Designing an antibody against a PemK/MazF family toxin

An arginine, flanked by a lysine and a second arginine, sits on a strand of the site considered here. It offers a partner both a positive charge and a long stem to lie against. It belongs to our target, a type II toxin-antitoxin system PemK/MazF family toxin from Betaproteobacteria.

Target sequence: MYEAGSIVLIPFPFSDLSSSKRRPVLMLTTADARNDFIAMPLTSKPQPSPSLALTAGPLPEGGHLPLASWIKTDTAFSLSTTQVIKTLGRISEENRIYCVQQFCRYLRQGR

Starting antibody Fv: VH: QVQLQESGPGLVKPSETLSLTCSISGVSVSGDIWSWIRQSPGKGLEWIGYIENGGRTNYNPSLKSRLTISVDTSKNQFSLKITSVTAADTAVYYCASDLPEDYSLLLYWGQGTPVTVSS VL: EIVLTQSPATLSVSPGGRASLSCRASQSIDDELSWYQQKPGQAPRLVIYGASQRYTDISPRFSGSRSGTDFNLTISRMQSGDFAVYFCQQGKNGLFTFGQGTKLEIK

In silico complex, binder last:
């Protein structure tokens, strides 16, 4: 089940090709007709703005986040649902919209 | 809630094979990285190895020739075998999860199971 | 192999006191150092990760720091539950190593 706002695990680090780790990502959209969705990466390393901090533990729309994490709201990319290993949980719609707004603000600045 | 529980014989004869199983609940064994760690009496902790989703293993080089770590997805378990054991293999054995994050750490641990190698 | 050297081996501290534990890495591991607490008969429990990040529900009395390859765990206002063995751990490059431990005892 791949709904917008889901946090899912994928089998590839985004900034380095060390291939033995999995990375959590936030689904900004549900899958399209080609099974593609837009995602933002999560990290357990504290991030400056623009980012959204998530506490460890139960997620608002179900599931569990094992470590405190930050959604990097300056980064978005396309993925296929065939890359999803599992779903960790789902954030609130309010927070998903916040992430979208932060990304749009970032893009409008052109930096 | 993730829980891990080790099981297996507490006594193993020298030269035989130590065999342990870790039962996992609250999460699927698929999609995470699972480690075995041991702790000798009065000594620190020693990492044995891990298994990833897809079955790739990474073993402590000092033990590699004697190790097998495997997954049974139907039982939601992973296992450890150490062949040709000696008294040096006497330890408390832990299974633990290696989360898919930047820090390569061991978040969830089993309670540990003591194994004695003795004739 | 990345060796983690902990010191001291044993540290005696009065209740309410302050403890400082050291872990030195033999080569750079950036901030990828975790601290675990182990009480007798129990598995280790994560306290600090990323050199300085407290795990969930860990008291702010626990503080981690890094200077190059030198890492410290500081425990303020020592309570009875803090007297335990502490291990540092790293897993850079997929090979996990632990320090030999520091036993924190009541003075």
């Amino acid at each position: 089940m791949y709904e917008a706002g889901s946090i899912v695990l994928i089998p590839f680090p985004f900034s380095d090709l060390s291939s033995s780790k999995r990375r959590p990502v936030l689904m900004l959209t549900t899958a399209d007709a080609r099974n593609d969705f837009i995602a933002m990466p999560l990290t357990s390393k504290p991030q400056p703005s623009p980012s959204l901090a998530l506490t460890a533990g139960p997620l608002p729309e179900g599931g569990h986040l094992p470590l405190a994490s930050w959604i990097k709201t300056d980064t978005a990319f396309s993925l296929s649902t065939t890359q999803v290993i599992k779903t960790l949980g789902r954030i609130s719609e309010e927070n998903r919209i916040y992430c979208v707004q932060q990304f749009c603000r970032y893009l409008r600045q052109g930096r | 809630q993730v829980q891990l529980q080790e099981s297996g014989p507490g006594l193993v004869k020298p030269s035989e094979t130590l065999s342990l199983t870790c039962s996992i609940s609250g999460v699927s064994v698929s999609g995470d990285i699972w480690s075995w760690i041991r702790q000798s009496p009065g000594k620190g902790l020693e990492w044995i190895g891990y298994i990833e989703n897809g079955g790739r293993t990474n073993y402590n080089p000092s033990l590699k020739s004697r190790l097998t770590i495997s997954v049974d997805t139907s039982k939601n378990q992973f296992s450890l075998k150490i062949t040709s054991v000696t008294a040096a293999d006497t330890a408390v054995y832990y299974c633990a999860s290696d989360l898919p994050e930047d820090y390569s750490l061991l978040l969830y641990w089993g309670q540990g199971t003591p194994v004695t190698v003795s004739s | 192999e990345i060796v983690l050297t902990q010191s001291p081996a044993t540290l005696s501290v009065s209740p309410g006191g302050r403890a400082s534990l050291s872990c030195r890495a033999s080569q750079s591991i950036d901030d990828e150092l975790s601290w675990y607490q182990q009480k007798p008969g129990q598995a280790p429990r994560l306290v600090i990760y990323g050199a300085s990040q407290r795990y969930t529900d860990i008291s702010p009395r626990f503080s981690g720091s890094r200077s190059g390859t030198d890492f410290n765990l500081t425990i303020s206002r020592m309570q009875s539950g803090d007297f335990a063995v502490y291990f540092c751990q790293q897993g850079k490059n997929g090979l996990f190593t632990f320090g030999q431990g520091t036993k924190l005892e009541i003075k």

That arginine is R22. Target residues carry no prefix, the binder's heavy and light chains are marked H: and L:, and numbering runs sequentially along each chain. All structures and binding effects here are computed, not measured. Each candidate is made from, and compared with, the best design so far, called the template.

What does H:G54R, in CDR-H2, do to the starting design?

Result: Predicted affinity is essentially unchanged. The glycine has no steady partner, and the arginine only grazes P11, T82, Q83 and I85. Elsewhere, H:D32 settles against K86 while H:L107 leaves L67. The substitution is not kept.

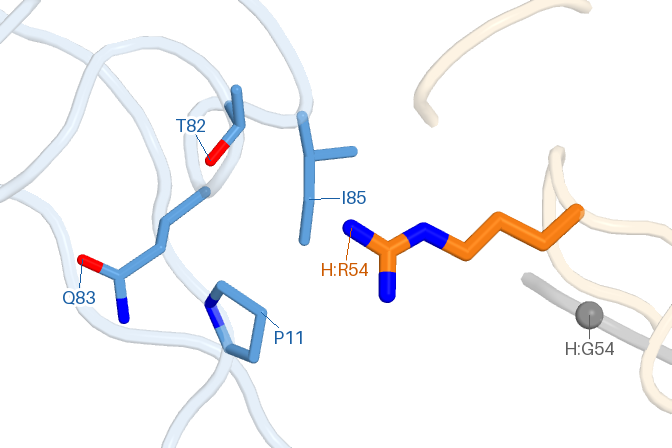
H:G54R near P11, T82, Q83 and I85, with the old side chain gray, the new one orange and target residues blue. These views use one predicted model apiece and draw its polar contacts as dashes; a bond that most other predictions lack is treated as absent in the text.

How does H:D32W/H:R56Q, spanning CDR-H1 and CDR-H2, compare?

Result: Predicted affinity falls. In the template, H:D32 forms a salt bridge with K86, and H:R56 brushes S19 and S20. Tryptophan cannot supply that bridge, a plausible cost, but the candidate cannot be placed reliably on the target.

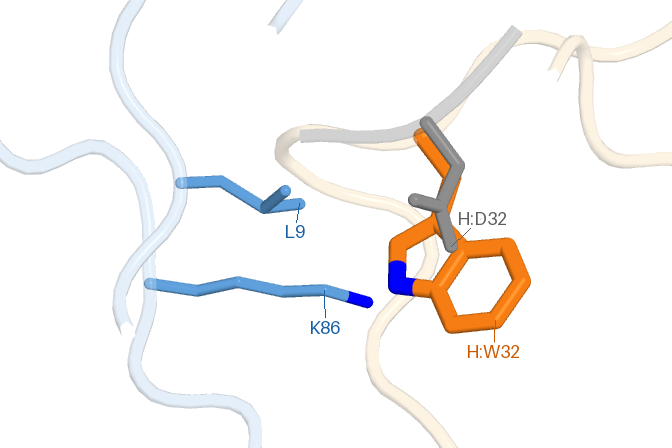
H:D32W laid onto the template's pose, beside L9 and K86.

What if CDR-H3 and CDR-L2 change together, as H:E101Y/L:Q53R?

Result: Predicted affinity holds about level. The tyrosine keeps the glutamate's contacts with P24 and L67 and adds P66, but rests against S44 without the former hydrogen bond. L:R53 stays on P46 and bonds to the S44 backbone. The gains may be offset as H:E52 leaves S20 and H:S104 loses its hydrogen bond to K21. The template stands.

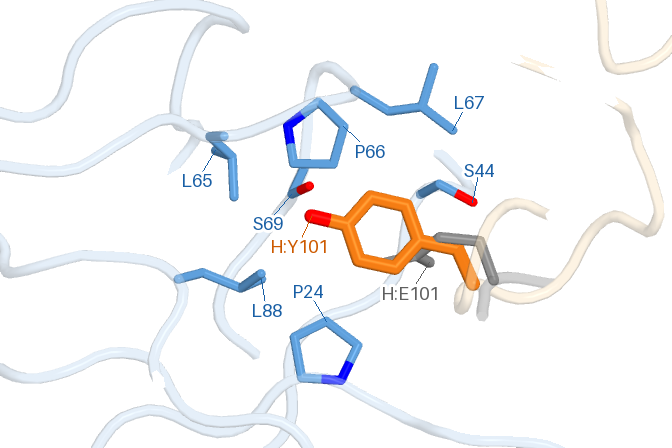
H:E101Y among P24, S44, P66 and L67.

What follows from H:S30R/H:L105E, in CDR-H1 and CDR-H3?

Result: Predicted affinity decreases sharply. H:S30 lies at the edge of K86, and H:L105 at the edge of L67. A positive charge near lysine or a carboxylate near leucine could be unwelcome, though without a trustworthy pose both ideas remain conjecture.

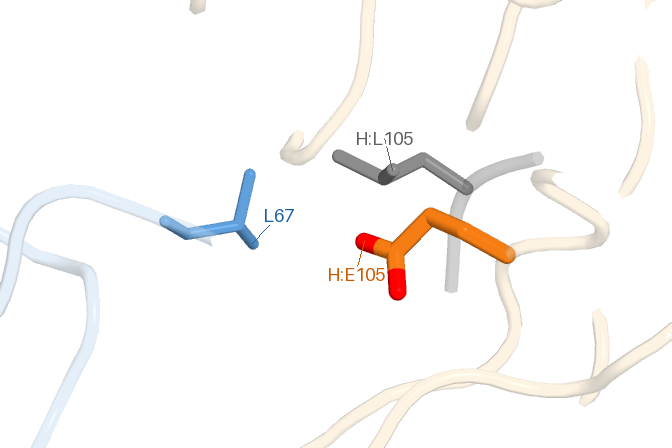
H:L105E beside L67.

How do the same loops respond to H:G31Q/H:E101W?

Result: Predicted affinity rises, and this candidate becomes the template. Where the glutamate touched P24 and L67 and hydrogen-bonded to S44, the tryptophan lies against L9, P24, P66 and L88, a nonpolar patch that should suit a broad ring. H:Q31 leans on K86, whereas the glycine only skimmed L9, R22 and I85. H:D102 picks up a bond to S44, and H:E52 leaves S20. Either substitution may contribute.

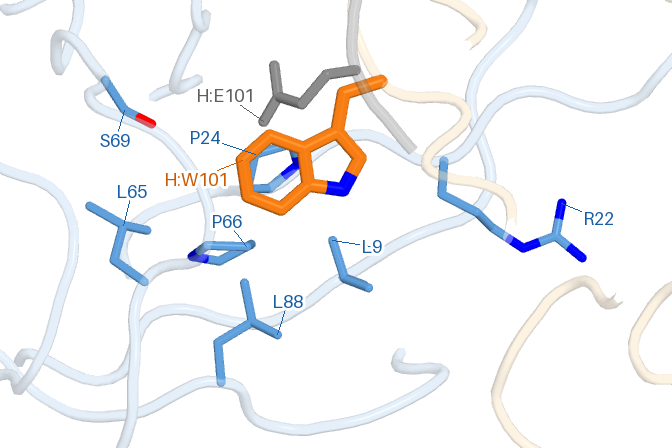
H:E101W among L9, R22, P24, P66 and L88.

What happens with H:N53D, an amide-to-acid exchange in CDR-H2?

Result: Predicted affinity increases greatly, and the substitution joins the template. The asparagine's hydrogen bond to R22 becomes a salt bridge, and the aspartate also contacts I85. A complementary charge on a side chain of nearly the same shape probably explains the gain. The surroundings close in too, with H:E52 meeting S20, H:W101 meeting R22 and H:L105 meeting L67.

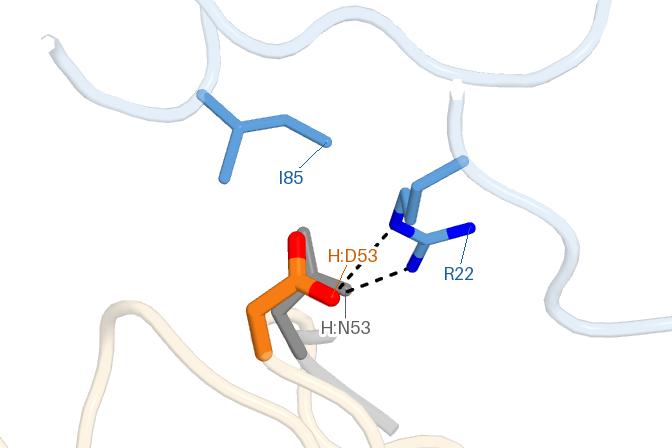
H:N53D beside R22 and I85.

Where does H:Y103M/H:L107I, within CDR-H3, take the design?

Result: Predicted affinity falls steeply. The tyrosine lay against K45, while the methionine hardly reaches S20. H:I107 sits on P66 and L67 more fully than the leucine did, and L:D31 gains a salt bridge with K45, but the hydrogen bonds from H:P100 to R22 and H:D102 to T43 disappear. Removing the ring may unsettle the loop, although the pair does not isolate that effect.

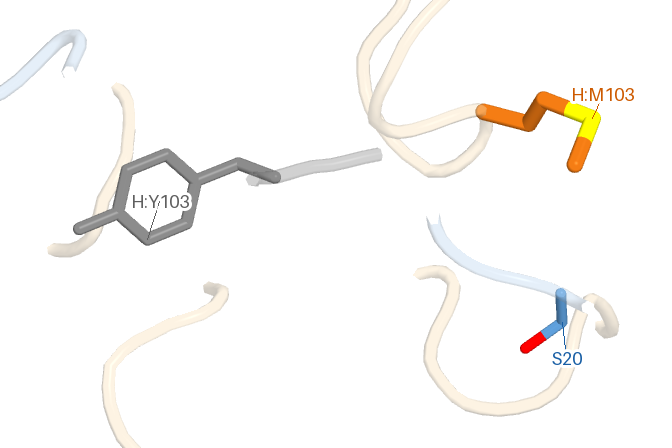
H:Y103M near S20, with the old binder laid onto the new pose.

What is the effect of H:P100G alone, in the same loop?

Result: There is a large decrease in predicted affinity. Both residues make a backbone-to-backbone hydrogen bond with R22, and the only contact lost is between H:W101 and R22. That hardly accounts for the size of the effect. Glycine may make the loop more flexible and so costlier to hold in its bound shape.

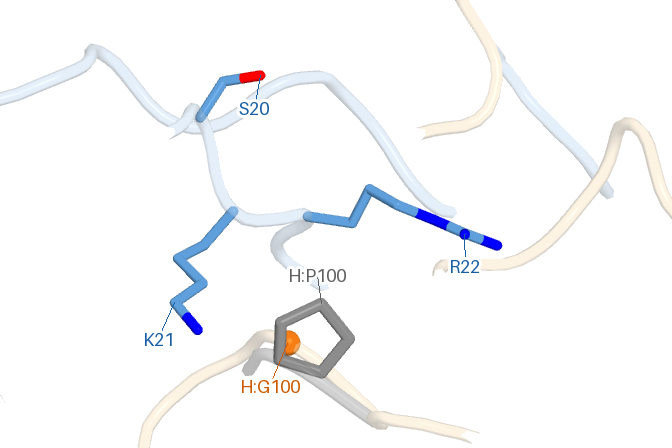
H:P100G alongside S20, K21 and R22.

And H:I33E/H:P100L, in CDR-H1 and CDR-H3?

Result: Predicted affinity scarcely moves, and the template stays. The leucine preserves the backbone bond to R22. The glutamate lies along R22 as the isoleucine did and adds a salt bridge, yet the pair brings no net benefit, perhaps because H:D53 already answers that charge.

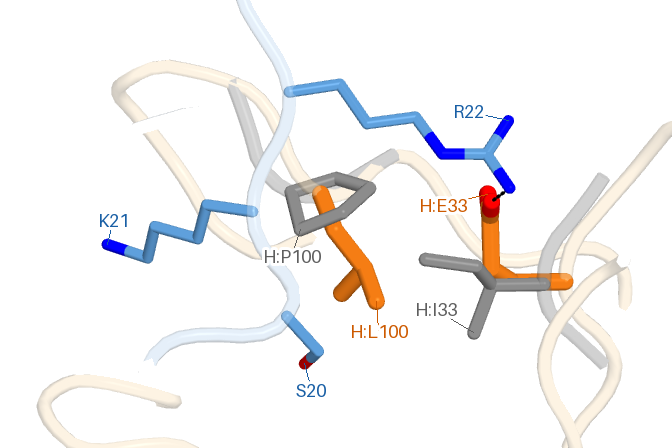
H:I33E/H:P100L with S20, K21 and R22.

How does the CDR-H3 substitution H:L99Y fare?

Result: Predicted affinity falls a long way. The tyrosine retains the leucine's contacts with P66 and L67 and adds a hydrogen bond to S44. Other polar contacts appear, while H:Q31 parts from K86 and H:L105 from L67. The contacts give no clear explanation; the larger ring may strain the loop's fit.

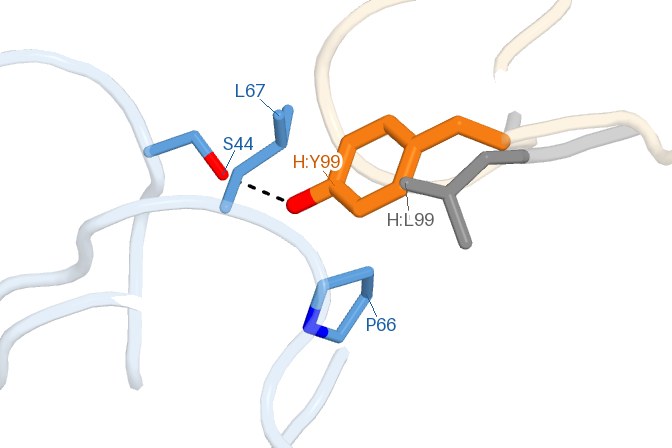
H:L99Y beside S44, P66 and L67.

What comes of H:W101E, which restores the starting residue there?

Result: Predicted affinity decreases greatly. The tryptophan is surrounded by L9, R22, P24, L65, P66 and L88, and with glutamate no dependable pose emerges. This single substitution shows that the template leans heavily on the tryptophan, presumably because a smaller, charged side chain cannot cover that mostly nonpolar surface.

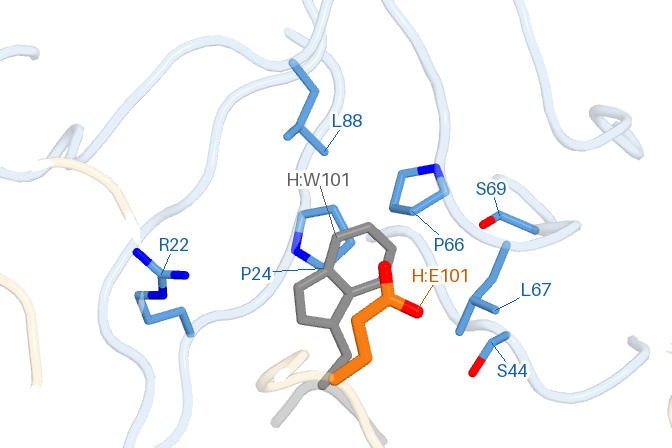
H:W101E with R22, P24, P66 and L88.

What about H:Y103W/H:L105V, enlarging one CDR-H3 side chain and shrinking another?

Result: A steep fall in predicted affinity follows. The tryptophan keeps the tyrosine's K45 contact and adds S44, but the valine loses the leucine's hold on L67. Light-chain salt bridges to K45 and K21 form, while H:Q31, H:E52 and H:S104 lose contacts with K86, S20 and K21, respectively. Either size change could be responsible.

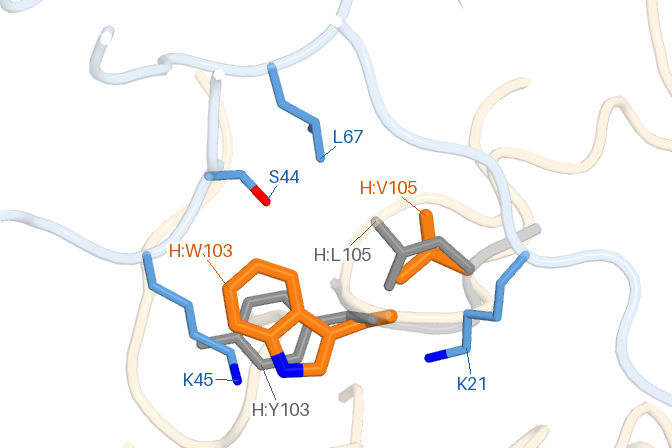
H:Y103W/H:L105V among K21, S44, K45 and L67.

What does H:Q31R/H:L99I, in CDR-H1 and CDR-H3, bring?

Result: Predicted affinity decreases. Both positions keep their partners, K86 for H:R31 and P66 and L67 for H:I99, and K21 trades its bond with H:S104 for a salt bridge with L:E32. These contacts explain little. Repulsion between arginine and K86, or isoleucine's different branching, might matter.

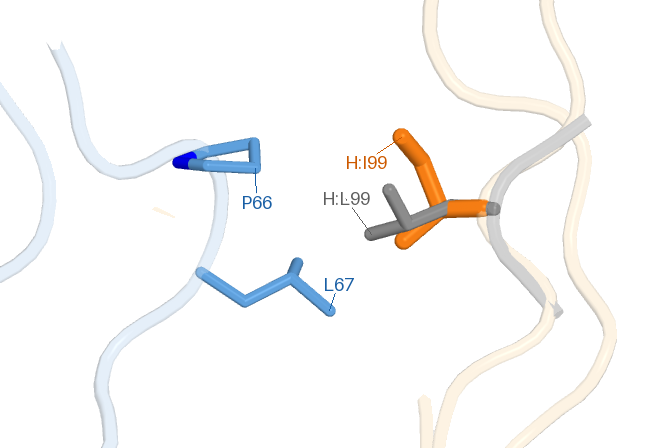
H:L99I against P66 and L67.

How does the template take H:L107D/L:Y55I, in CDR-H3 and CDR-L2?

Result: Predicted affinity falls sharply. H:L107 lightly touched P66, and the aspartate finds no steady partner. L:Y55 rested on L67, which the isoleucine only just reaches. R22 gains contacts with CDR-H1 and CDR-H2 but loses H:W101, and L:Q53 loses its bond to the S44 backbone. Thinner nonpolar cover around P66 and L67 is a reasonable suspect.

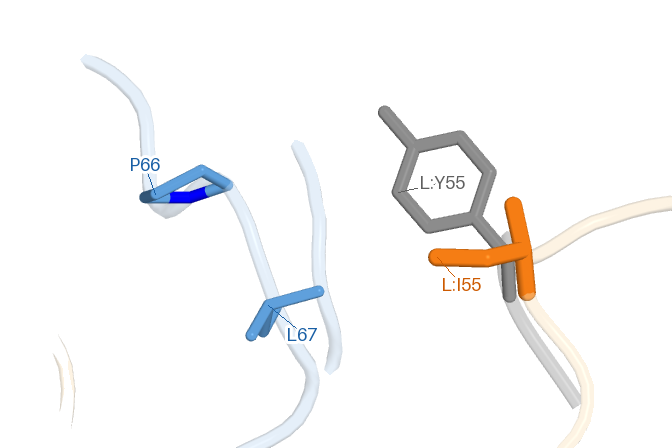
L:Y55I near P66 and L67.

What if CDR-H3 receives H:P100H?

Result: Predicted affinity stays about the same, so the template is retained. Histidine keeps the backbone bond to R22, though H:S104 loses its bond to K21. Taken with the leucine and glycine candidates, this suggests that the position accepts varied side chains but needs to have one.

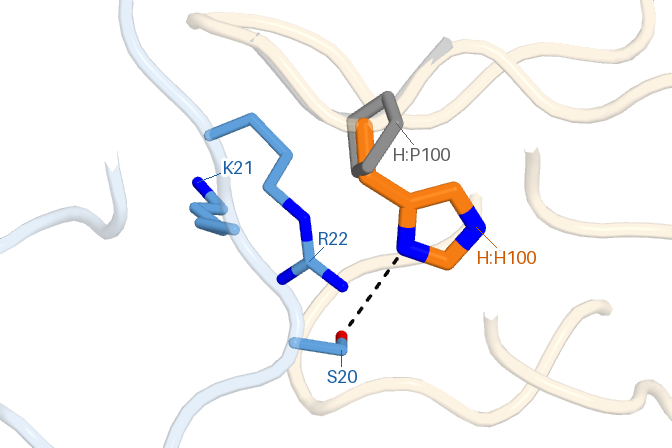
H:P100H alongside S20, K21 and R22.

What is the outcome of H:L99F/H:L105E, both in CDR-H3?

Result: Predicted affinity decreases by a wide margin. Both leucines lay on L67; now the phenylalanine holds only P66, and the glutamate merely skims L67. H:L107 moves onto L67 and contacts around K21 rearrange, while L:Q53 loses its bond to S44. As with tyrosine, a ring may fit poorly in place of H:L99, though the added charge could also be at fault.

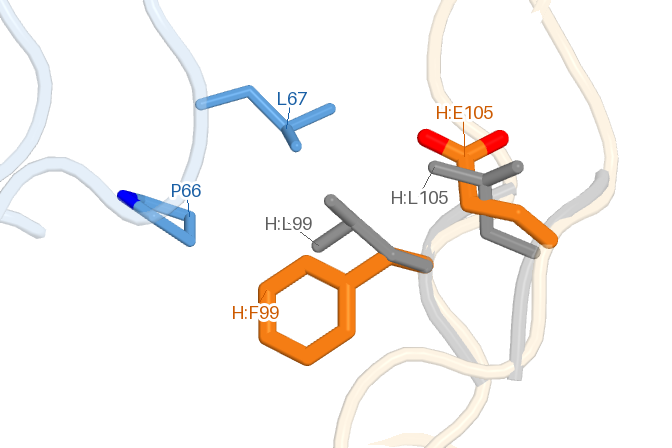
H:L99F/H:L105E beside P66 and L67.

What happens when two earlier substitutions meet in H:G54R/H:P100H?

Result: Predicted affinity increases, and both enter the template. The histidine maintains the backbone bond to R22. The arginine, replacing a glycine with no steady contact, comes close to R22, which would ordinarily mean repulsion. The benefit may be indirect: H:E52 and H:R56 gain hydrogen bonds to S20 and L:D31 bridges to K45, although H:L99 leaves P66 and H:L105 leaves L67. Neither substitution helped alone, but H:G54R was tried on an earlier template, so whether it needs the histidine is unknown.

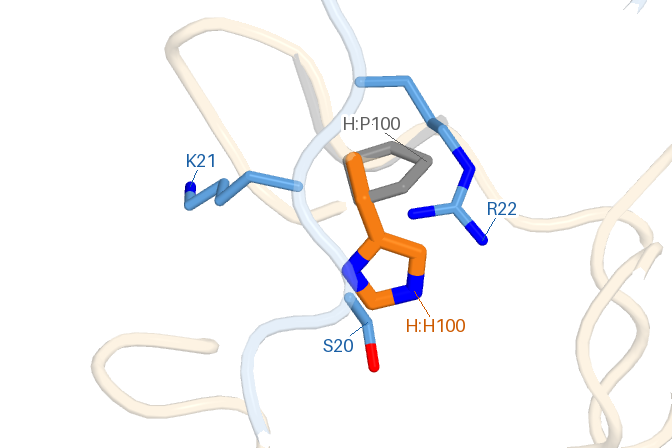
H:P100H with S20, K21 and R22.

How does H:D53T/H:Y103G, in CDR-H2 and CDR-H3, compare?

Result: Predicted affinity falls heavily. In the template, H:D53 bridges to R22 and touches I85, while H:Y103 lies across S44 and K45. The candidate's placement is uncertain, but threonine lacks the charge and glycine the ring, and either loss could matter.

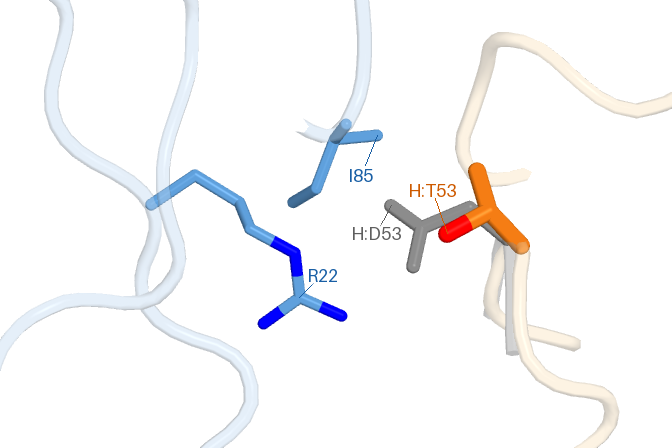
H:D53T laid onto the template's pose, beside R22 and I85.

The best design overall carries H:G31Q/H:N53D/H:G54R/H:P100H/H:E101W. Its predicted affinity is far above that of the start, and its interface is modelled with confidence.

Final sequence: VH: QVQLQESGPGLVKPSETLSLTCSISGVSVSQDIWSWIRQSPGKGLEWIGYIEDRGRTNYNPSLKSRLTISVDTSKNQFSLKITSVTAADTAVYYCASDLHWDYSLLLYWGQGTPVTVSS VL: EIVLTQSPATLSVSPGGRASLSCRASQSIDDELSWYQQKPGQAPRLVIYGASQRYTDISPRFSGSRSGTDFNLTISRMQSGDFAVYFCQQGKNGLFTFGQGTKLEIK

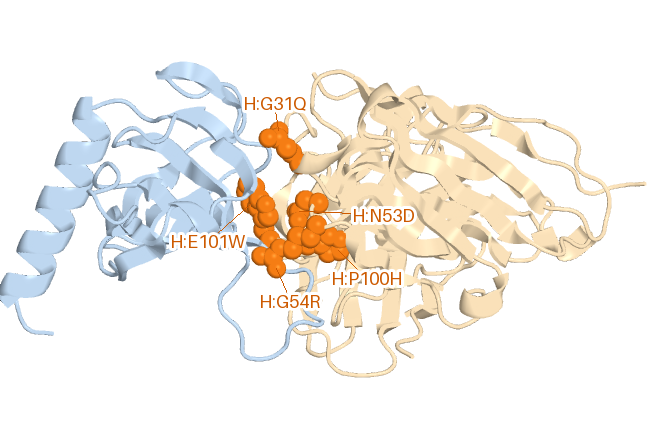
The final complex, with the target pale blue, the binder pale orange and side chains that differ from the start as orange spheres.

So what does this target want from a binder? The predictions most clearly favor an aspartate at H:53, pairing with R22, and a tryptophan at H:101, covering L9, P24, L65, P66 and L88 as well as R22. Each is supported by a single substitution. At H:100 the backbone does the bonding to R22, and proline, histidine and apparently leucine all serve.

They also favor leucine at H:99 beside L67 and, on evidence from paired substitutions only, tyrosine at H:103 over S44 and K45, aspartate at H:32 facing K86, leucines at H:105 and H:107, and tyrosine at L:55. A polar network completes the modelled interface: H:Y50, H:E52 and H:R56 bond to S20, H:D102 to K21, T43 and S44, H:S104 to K21, L:Q53 to S44 and L:D31 to K45.

The predictions disfavor glycine at H:100, glutamate at H:101 and aromatic rings at H:99. Less certainly, they argue against acids at H:105 or H:107, near P66 and L67, and against replacing H:Y103. An added hydrogen bond or salt bridge does not by itself ensure higher predicted affinity, so each needs weighing against what shifts around it.